# Fitting an antibody to a plasmid stabilization protein

This site asks a binder to cover greasy side chains, accommodate both positive and negative charges, and meet the polar backbone of a strand. The target is a bacterial plasmid stabilization protein, and the binder is an antibody Fv.

Target: MKILFSKKAEKYLASLPPRIALHILDRIQKIPEGDIKPLSGRKGEYRLRMGKYRVLFFIEKEDIYVVKIDTRGDIYKH

Starting design: VH: QVQLKESGPDLVQPSQTLSLTCTVSGFSVASSIMHWVRQPPGKGLEWVGTLYSPTLIYYNSALKSRLSISRDTSKNQVFLKLSSLETEDTAMYYCTRLELDPYKDTPTFYWGQGTSVTVSS VL: DIQMTQTTSSLSASLGDRVTFSCRASQDDSDSINWYQQKPDGTVKLLIFYIDKLHSGVPSRFSGSGSGTDYSLTIANLEQEDFATYFCQQLYVNRVTFGSGTKLEIK

In silico complex, binder last:
Amino acid sequence: MKILFSKKAEKYLASLPPRIALHILDRIQKIPEGDIKPLSGRKGEYRLRMGKYRVLFFIEKEDIYVVKIDTRGDIYKH
Amino acid sequence: QVQLKESGPDLVQPSQTLSLTCTVSGFSVASSIMHWVRQPPGKGLEWVGTLYSPTLIYYNSALKSRLSISRDTSKNQVFLKLSSLETEDTAMYYCTRLELDPYKDTPTFYWGQGTSVTVSS
Amino acid sequence: DIQMTQTTSSLSASLGDRVTFSCRASQDDSDSINWYQQKPDGTVKLLIFYIDKLHSGVPSRFSGSGSGTDYSLTIANLEQEDFATYFCQQLYVNRVTFGSGTKLEIK
């Protein structure tokens, strides 16, 4: 089983505080552990939640493809 | 429990390629954040690189042009290859595992015993 | 380039003393500041994580502090087992940076 990252996911990780980014990466490496739910059920699409963060991924041929990492809304008010 | 064991040649010549193996037990390398760290004699610790996944690998910029880190999940092993060796590459080489405590988010490195590598004619 | 600086290479102290180790980050963009103890046999042990959090099983005489670019590790009431080398570390996704270490020697 391999875990592969989109360029979008890599870029988002680089924008995060390092403590948060490392924690997200650790949880991704522990899939299928954690707060995981299917999005559509039939397409092999899932989301992993970690606090306010959401990791969107799909599974193909037993490999995990991390498509996107985001948050619900903007919680950083400058 | 978790154990990490580095292995490889203890004496190599300049210009050759160093190949080290880290064999892990008690946990899977497939679900681990793995690091290589080295310590030249009488000096401090130097990060070599970090393997998150086959497509997410970071290297120390000073070593990047000569460095490759990979894994074999079926053997539960991580590899370091450092080409075009120089005498300055003489060091104790450690593999480490970064683990976060799920209750406290503790960034813990589990350390191997290290393997001594001498680069000398 | 991102660096952690420990300008003091060694400190001398006696049993029961209080000592402080200093570490400076070249940039103020991470709170993932950790402190490690390395014994003469090469074993490395996490003491403090995220600036001031005491790792499980580490005695309360150890403490961490700091903000911005300046960070400290303090050992109160030194014991024999505390004579070792102490490293700070700044943890990033794309790199790990260690200070050069400060050796604590018995006076």

All structures and binding outcomes here are computed predictions, not laboratory measurements.

Binder residues carry H: or L: for the heavy or light chain and are numbered sequentially along each. Residues without a prefix, such as H23 and L22, belong to the target. Each candidate is built from and compared with the reference, the best design so far.

## 1. H:S53R and L:L91Q

Q: H:S53 hydrogen-bonds to the I3 backbone and touches I3 and F5, while L:L91 rests against L22. True or false: H:S53R with L:L91Q is predicted to outperform the reference.

A: False, it is predicted to underperform badly. No reliable pose emerges. Crowding at the strand or a polar group beside L22 could be responsible.

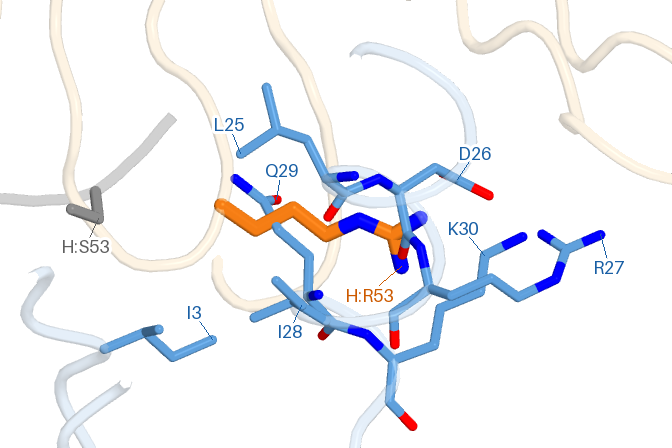
H:S53R overlaid on the reference pose near I3 and Q29, with the old side chain gray, the new one orange and target residues blue. These views use one predicted model apiece and draw its polar contacts as dashes; the text counts only contacts that most of the models share.

## 2. H:L51F and L:D31E

Q: H:L51 has no steady target contact, and L:D31 grazes R19. Do H:L51F and L:D31E bring stronger predicted binding?

A: No; predicted binding roughly matches the reference, which stays. L:E31 forms a salt bridge with R19, perhaps offset by L:S30 losing P18 and L:S32 losing its bond to the R19 backbone.

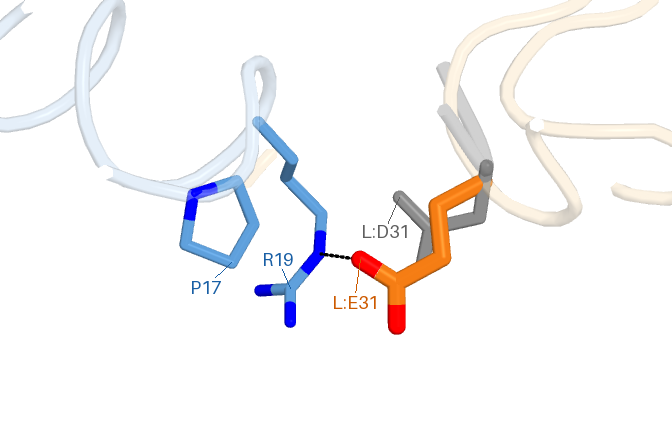
L:D31E beside P17 and R19.

## 3. H:P54L and H:L100Y

Q: H:P54 touches K2, and H:L100 lies against L22, H23 and D26. Do H:P54L and H:L100Y reduce the predicted hold?

A: No, the predicted hold is about the same, and neither is kept. Both new residues retain the old partners while contacts shift elsewhere, suggesting room for larger side chains here.

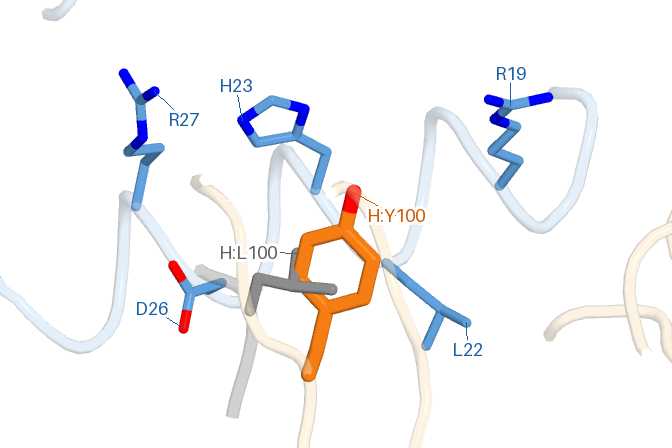
H:L100Y beside L22, H23 and D26.

## 4. H:D101R and L:D29M

Q: H:D101 makes no steady contact, and L:D29 only brushes P18. Give a verdict on H:D101R with L:D29M: tighter, looser or the same?

A: Far looser, by prediction, with no dependable pose. The old contacts do not explain this, though the added net positive charge may suit a helix bearing R19, R27 and K30 poorly.

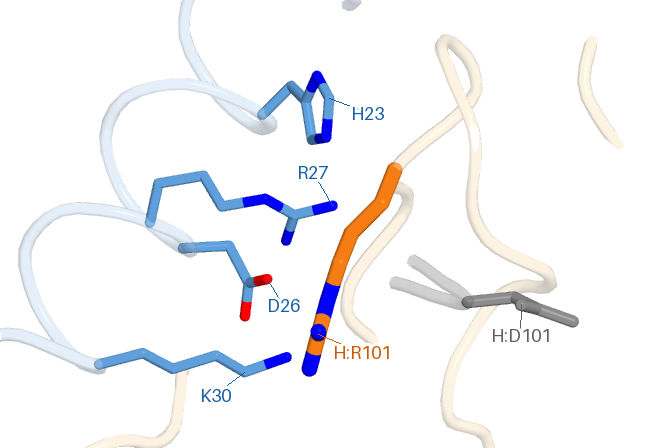
H:D101R overlaid on the reference pose near D26, R27 and K30.

## 5. L:D29F and L:S30V

Q: L:D29 skims P18, and L:S30 sits against it. Are L:D29F and L:S30V likely to make the binder stickier?

A: No, it is predicted to be far less sticky. Its placement is uncertain, but two hydrophobic replacements may disturb this polar loop.

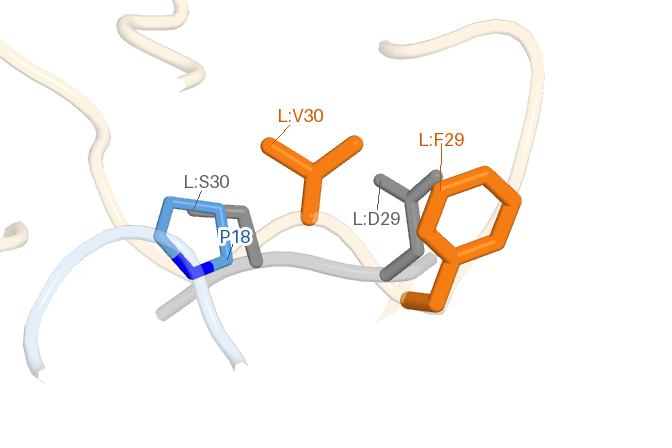
L:D29F and L:S30V near P18.

## 6. H:T55V and L:D31N

Q: H:T55 touches L4 and hydrogen-bonds to the F5 backbone, while L:D31 grazes R19. True or false: H:T55V with L:D31N is predicted to outperform the reference.

A: False, predicted binding is much weaker, and no pose is trustworthy. Valine lacks threonine's hydroxyl and asparagine lacks aspartate's charge, so either loss could matter despite the similar shapes.

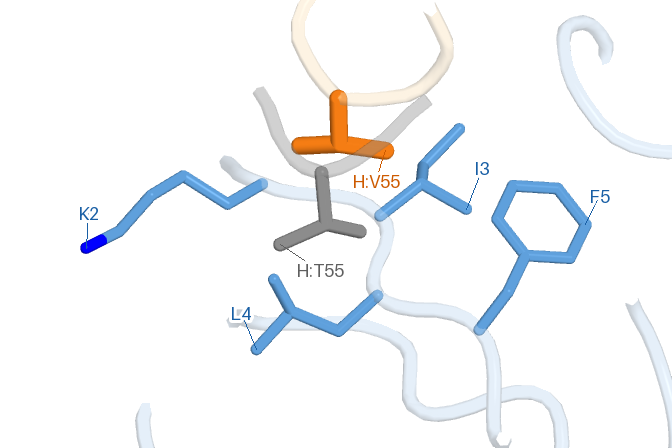
H:T55V beside L4 and F5.

## 7. H:I33F and L:D29N

Q: H:I33 lies against L25 and D26, and L:D29 brushes P18. Do H:I33F and L:D29N bring stronger predicted binding?

A: No, predicted binding weakens, and the pose is uncertain. The ring may crowd the helix. However, all three candidates replacing L:D29 fare worse, so that aspartate may matter beyond its slight contact.

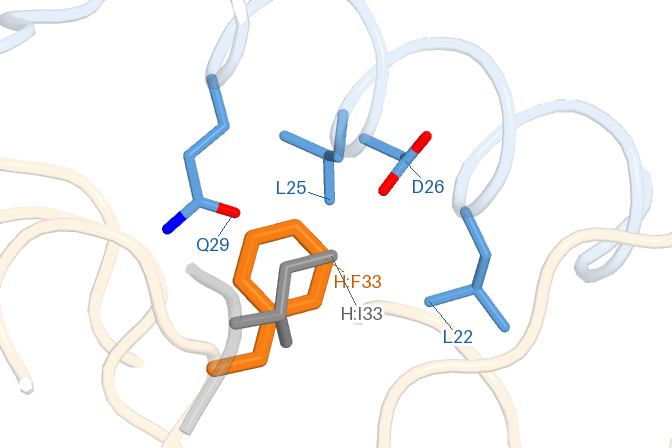
H:I33F near L25 and D26.

## 8. H:P102S and H:P107Q

Q: H:P102 just reaches R27, and H:P107 has no steady contact. Do H:P102S and H:P107Q reduce the predicted hold?

A: No, the predicted hold becomes far firmer, and this candidate becomes the reference. H:S102 nestles against H23, D26 and R27, hydrogen-bonding to the last two through both backbone and side chain. H:Y103 also gains contact with R27, and L:D31 replaces L:S32 in bonding to the R19 backbone.

Serine offers a hydroxyl and a backbone NH, both absent in proline, which plausibly explains the gain. H:Q107 makes no steady contact but may contribute through loop shape.

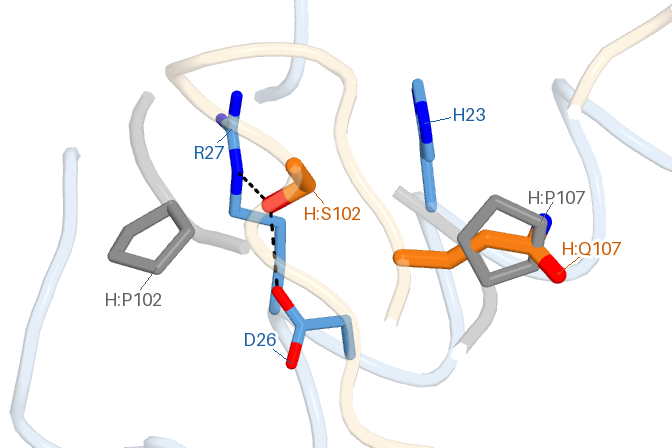
H:P102S and H:P107Q with H23, D26 and R27, the old binder overlaid on the new pose.

## 9. H:S53D and H:D105Y

Q: H:S53 bonds to the I3 backbone and touches F5. H:D105 now forms a salt bridge with R19 as well as a hydrogen bond to H23. Give a verdict on H:S53D with H:D105Y: tighter, looser or the same?

A: Much looser, as modelled. H:D53 merely touches I3, and H:Y105 merely touches H23. Simple packing apparently cannot replace the lost polar bonds.

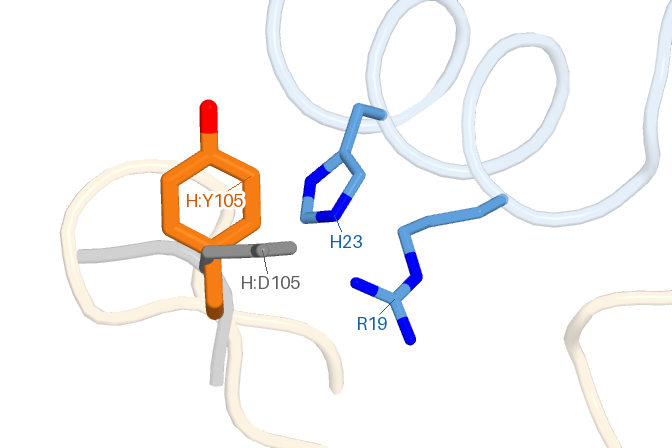
H:D105Y beside R19 and H23.

## 10. H:L56K and H:Y58R

Q: H:L56 rests against F5 and E10, and H:Y58 grazes E10. Are H:L56K and H:Y58R likely to make the binder stickier?

A: No, it is predicted to be much less sticky. H:K56 keeps both partners and adds a salt bridge with E10, but H:R58 has no steady contact and H:T55 loses its bond to the F5 backbone. Disturbing the strand contact may cost more than the charge pair returns.

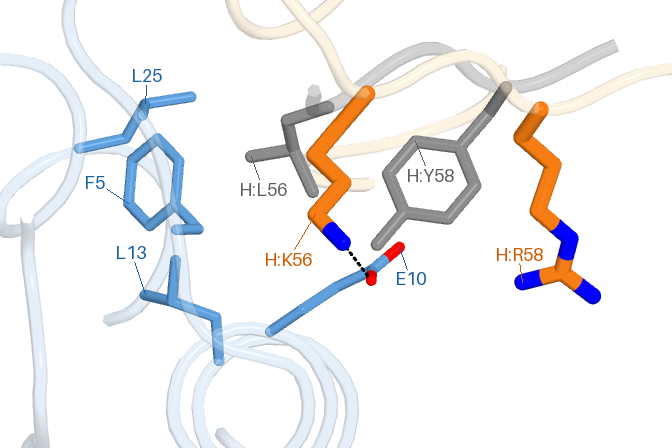
H:L56K and H:Y58R near F5 and E10.

## 11. L:K53N and L:Y92A

Q: L:K53 sits near the similarly charged R19, and L:Y92 touches P18. True or false: L:K53N with L:Y92A is predicted to outperform the reference.

A: False, the prediction is roughly a tie, so the reference stays. L:N53 only brushes R19, and L:A92 still touches P18. Neither the repulsion nor the ring seems decisive, although opposing effects could cancel.

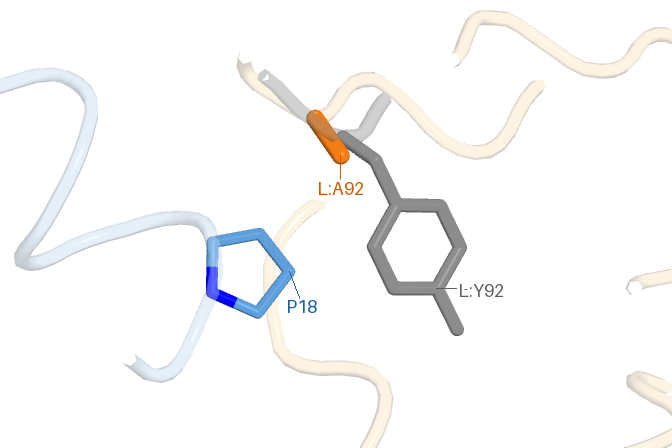
L:Y92A beside P18.

## 12. H:S53K and H:Y103R

Q: H:S53 bonds to the I3 backbone and touches F5, while H:Y103 leans on R27. Do H:S53K and H:Y103R bring stronger predicted binding?

A: No, predicted binding weakens sharply. H:K53 touches I3 but bonds to Q29 instead, and H:R103 has no steady contact. H:T55 loses its bond to F5, and the H:S102 backbone its bond to D26. These long, positive side chains probably unsettle both patches.

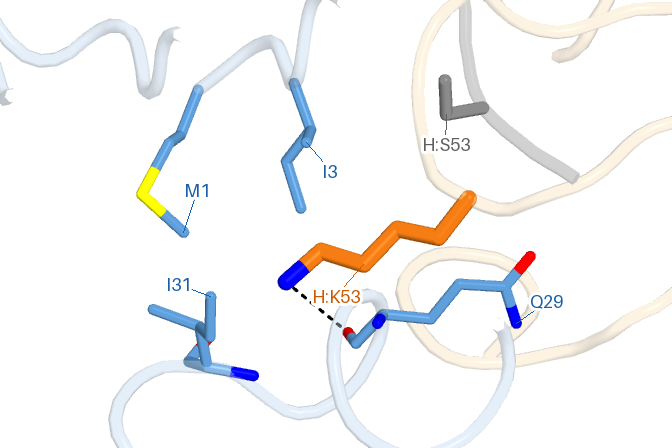
H:S53K near I3 and Q29, the old binder overlaid on the new pose.

## 13. H:L98V and L:L91I

Q: H:L98 skims L22, and L:L91 presses against it. Do H:L98V and L:L91I reduce the predicted hold?

A: Yes, the predicted hold is reduced. L:I91 still meets L22, but H:V98 and L:V93 lose touch with it. Side chains that branch nearer the backbone may enclose this leucine less well.

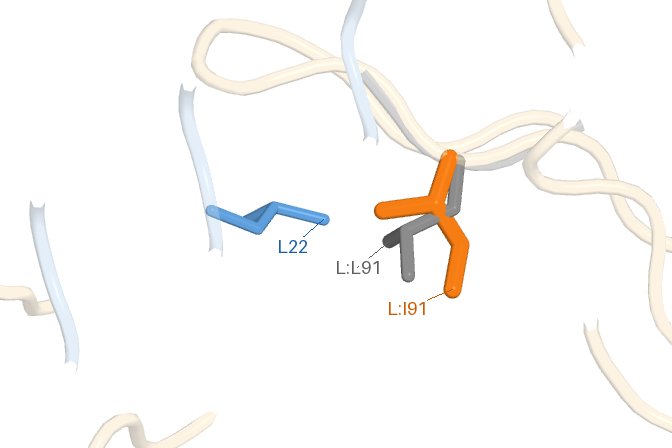
L:L91I beside L22.

## 14. H:S102N and L:S30R

Q: H:S102 touches H23 and bonds to D26 and R27, while L:S30 grazes P18. Give a verdict on H:S102N with L:S30R: tighter, looser or the same?

A: Looser, by prediction. H:N102 bonds to H23 and D26 but loses the backbone bonds and the side-chain bond to R27. L:R30 has no steady contact. The larger amide probably fits less closely than serine.

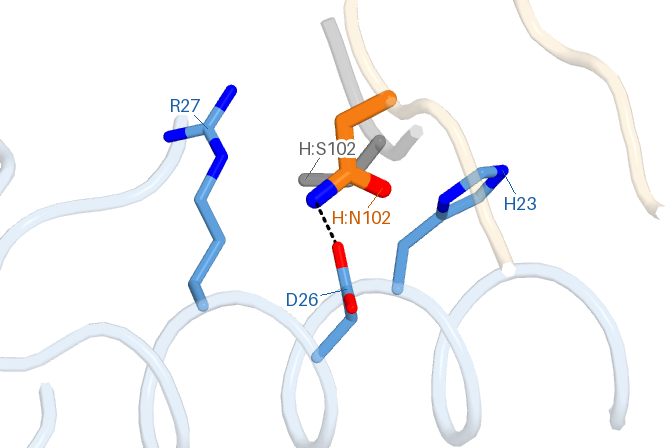
H:S102N beside H23, D26 and R27.

## 15. H:L56R and H:Y103F

Q: H:L56 touches F5 and E10, and H:Y103 touches R27. Are H:L56R and H:Y103F likely to make the binder stickier?

A: No, it is expected to be far less sticky, and no reliable pose emerges. As in candidate 10, a charge beside F5 may be unwelcome, though the lost tyrosine hydroxyl could also matter.

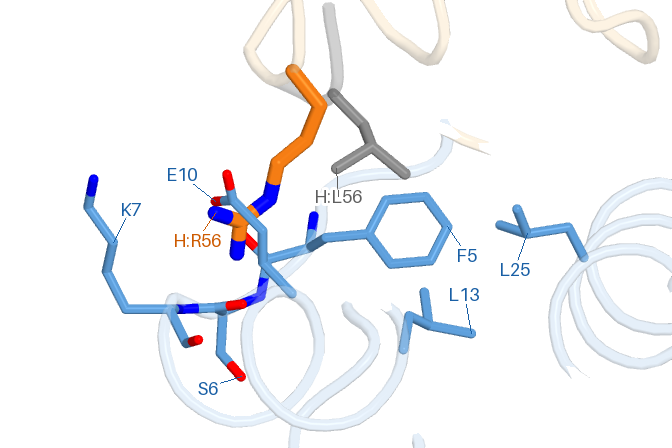
H:L56R overlaid on the reference pose near F5 and E10.

## 16. H:S102G and L:Y50R

Q: H:S102 bonds to D26 and R27, while L:Y50 rests on R19 and bonds to H23. True or false: H:S102G with L:Y50R is predicted to outperform the reference.

A: False, it is predicted to underperform. H:G102 only brushes H23 and D26, while L:R50 loses the H23 bond and puts positive charge against R19. Missing hydrogen bonds and repulsion may both contribute.

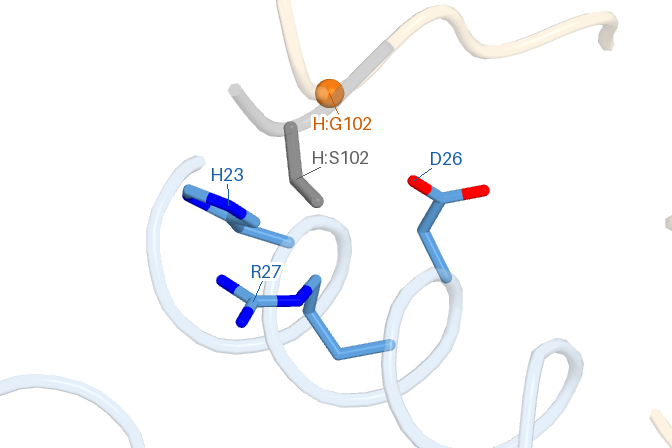
H:S102G near H23, D26 and R27.

## 17. H:S32F and H:L100I

Q: H:S32 grazes Q29, while H:L100 touches L22 and D26 and bonds through its backbone to K30. Do H:S32F and H:L100I bring stronger predicted binding?

A: Yes, stronger binding is predicted, and this candidate becomes the reference. H:F32 still only grazes Q29, H:I100 keeps L22 and D26 without the K30 bond, and H:D101 now lies near the similarly charged D26. These contacts do not explain the gain, and neither substitution can take sole credit.

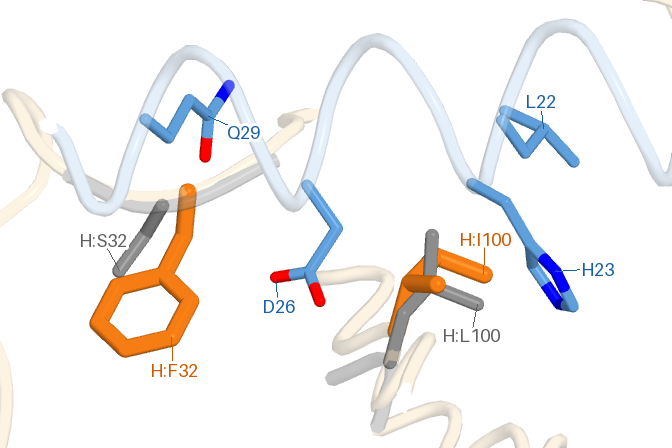
H:S32F and H:L100I near L22, D26 and Q29.

## 18. H:S102R and L:K53T

Q: H:S102 touches H23 and bonds to D26 and R27, while L:K53 lies near R19. Do H:S102R and L:K53T reduce the predicted hold?

A: Yes, the predicted hold is greatly reduced, with no dependable pose. Since candidate 11 tolerates losing L:K53, a bulky positive residue beside R27 is the likelier cause.

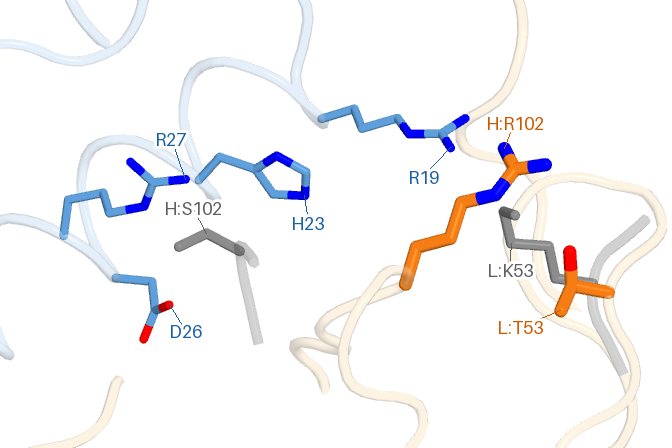
H:S102R and L:K53T overlaid on the reference pose near R19, D26 and R27.

## What this target wants from a binder

The best design is candidate 17, carrying H:S32F, H:L100I, H:P102S and H:P107Q. It is predicted to bind far better than the start, with a confidently modelled interface.

Final design: VH: QVQLKESGPDLVQPSQTLSLTCTVSGFSVASFIMHWVRQPPGKGLEWVGTLYSPTLIYYNSALKSRLSISRDTSKNQVFLKLSSLETEDTAMYYCTRLEIDSYKDTQTFYWGQGTSVTVSS VL: DIQMTQTTSSLSASLGDRVTFSCRASQDDSDSINWYQQKPDGTVKLLIFYIDKLHSGVPSRFSGSGSGTDYSLTIANLEQEDFATYFCQQLYVNRVTFGSGTKLEIK

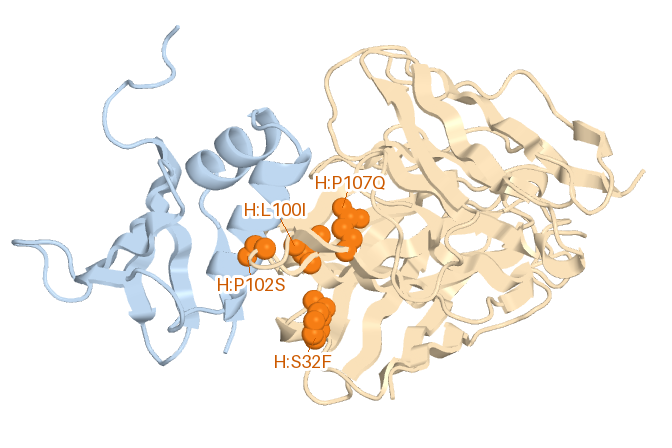
The whole final complex, with the target pale blue, the binder pale orange and side chains that differ from the start as orange spheres.

Because substitutions come in pairs, preferences at single positions are inferences. At D26 and R27, the predictions favor a small hydrogen-bonding residue, H:S102, with the aromatic H:Y103 alongside. Along the strand, they favor the short hydroxyl side chains of H:S53 and H:T55 for the I3 and F5 backbone, with hydrophobic H:L56 against F5.

Around L22 and L25, they favor nonpolar packing from H:I100, H:Y52, L:L91 and L:V93. At R19 and H23, they favor acidic H:D105 and aromatic L:Y50, with L:D31 also meeting R19.

The predictions argue against charged residues in place of H:S53, positive ones in place of H:L56 or L:Y50, and proline, glycine or larger residues in place of H:S102. Replacing L:D29 also looks risky. A new salt bridge is no guarantee of better predicted binding when hydrogen bonds to the target backbone are lost along the way.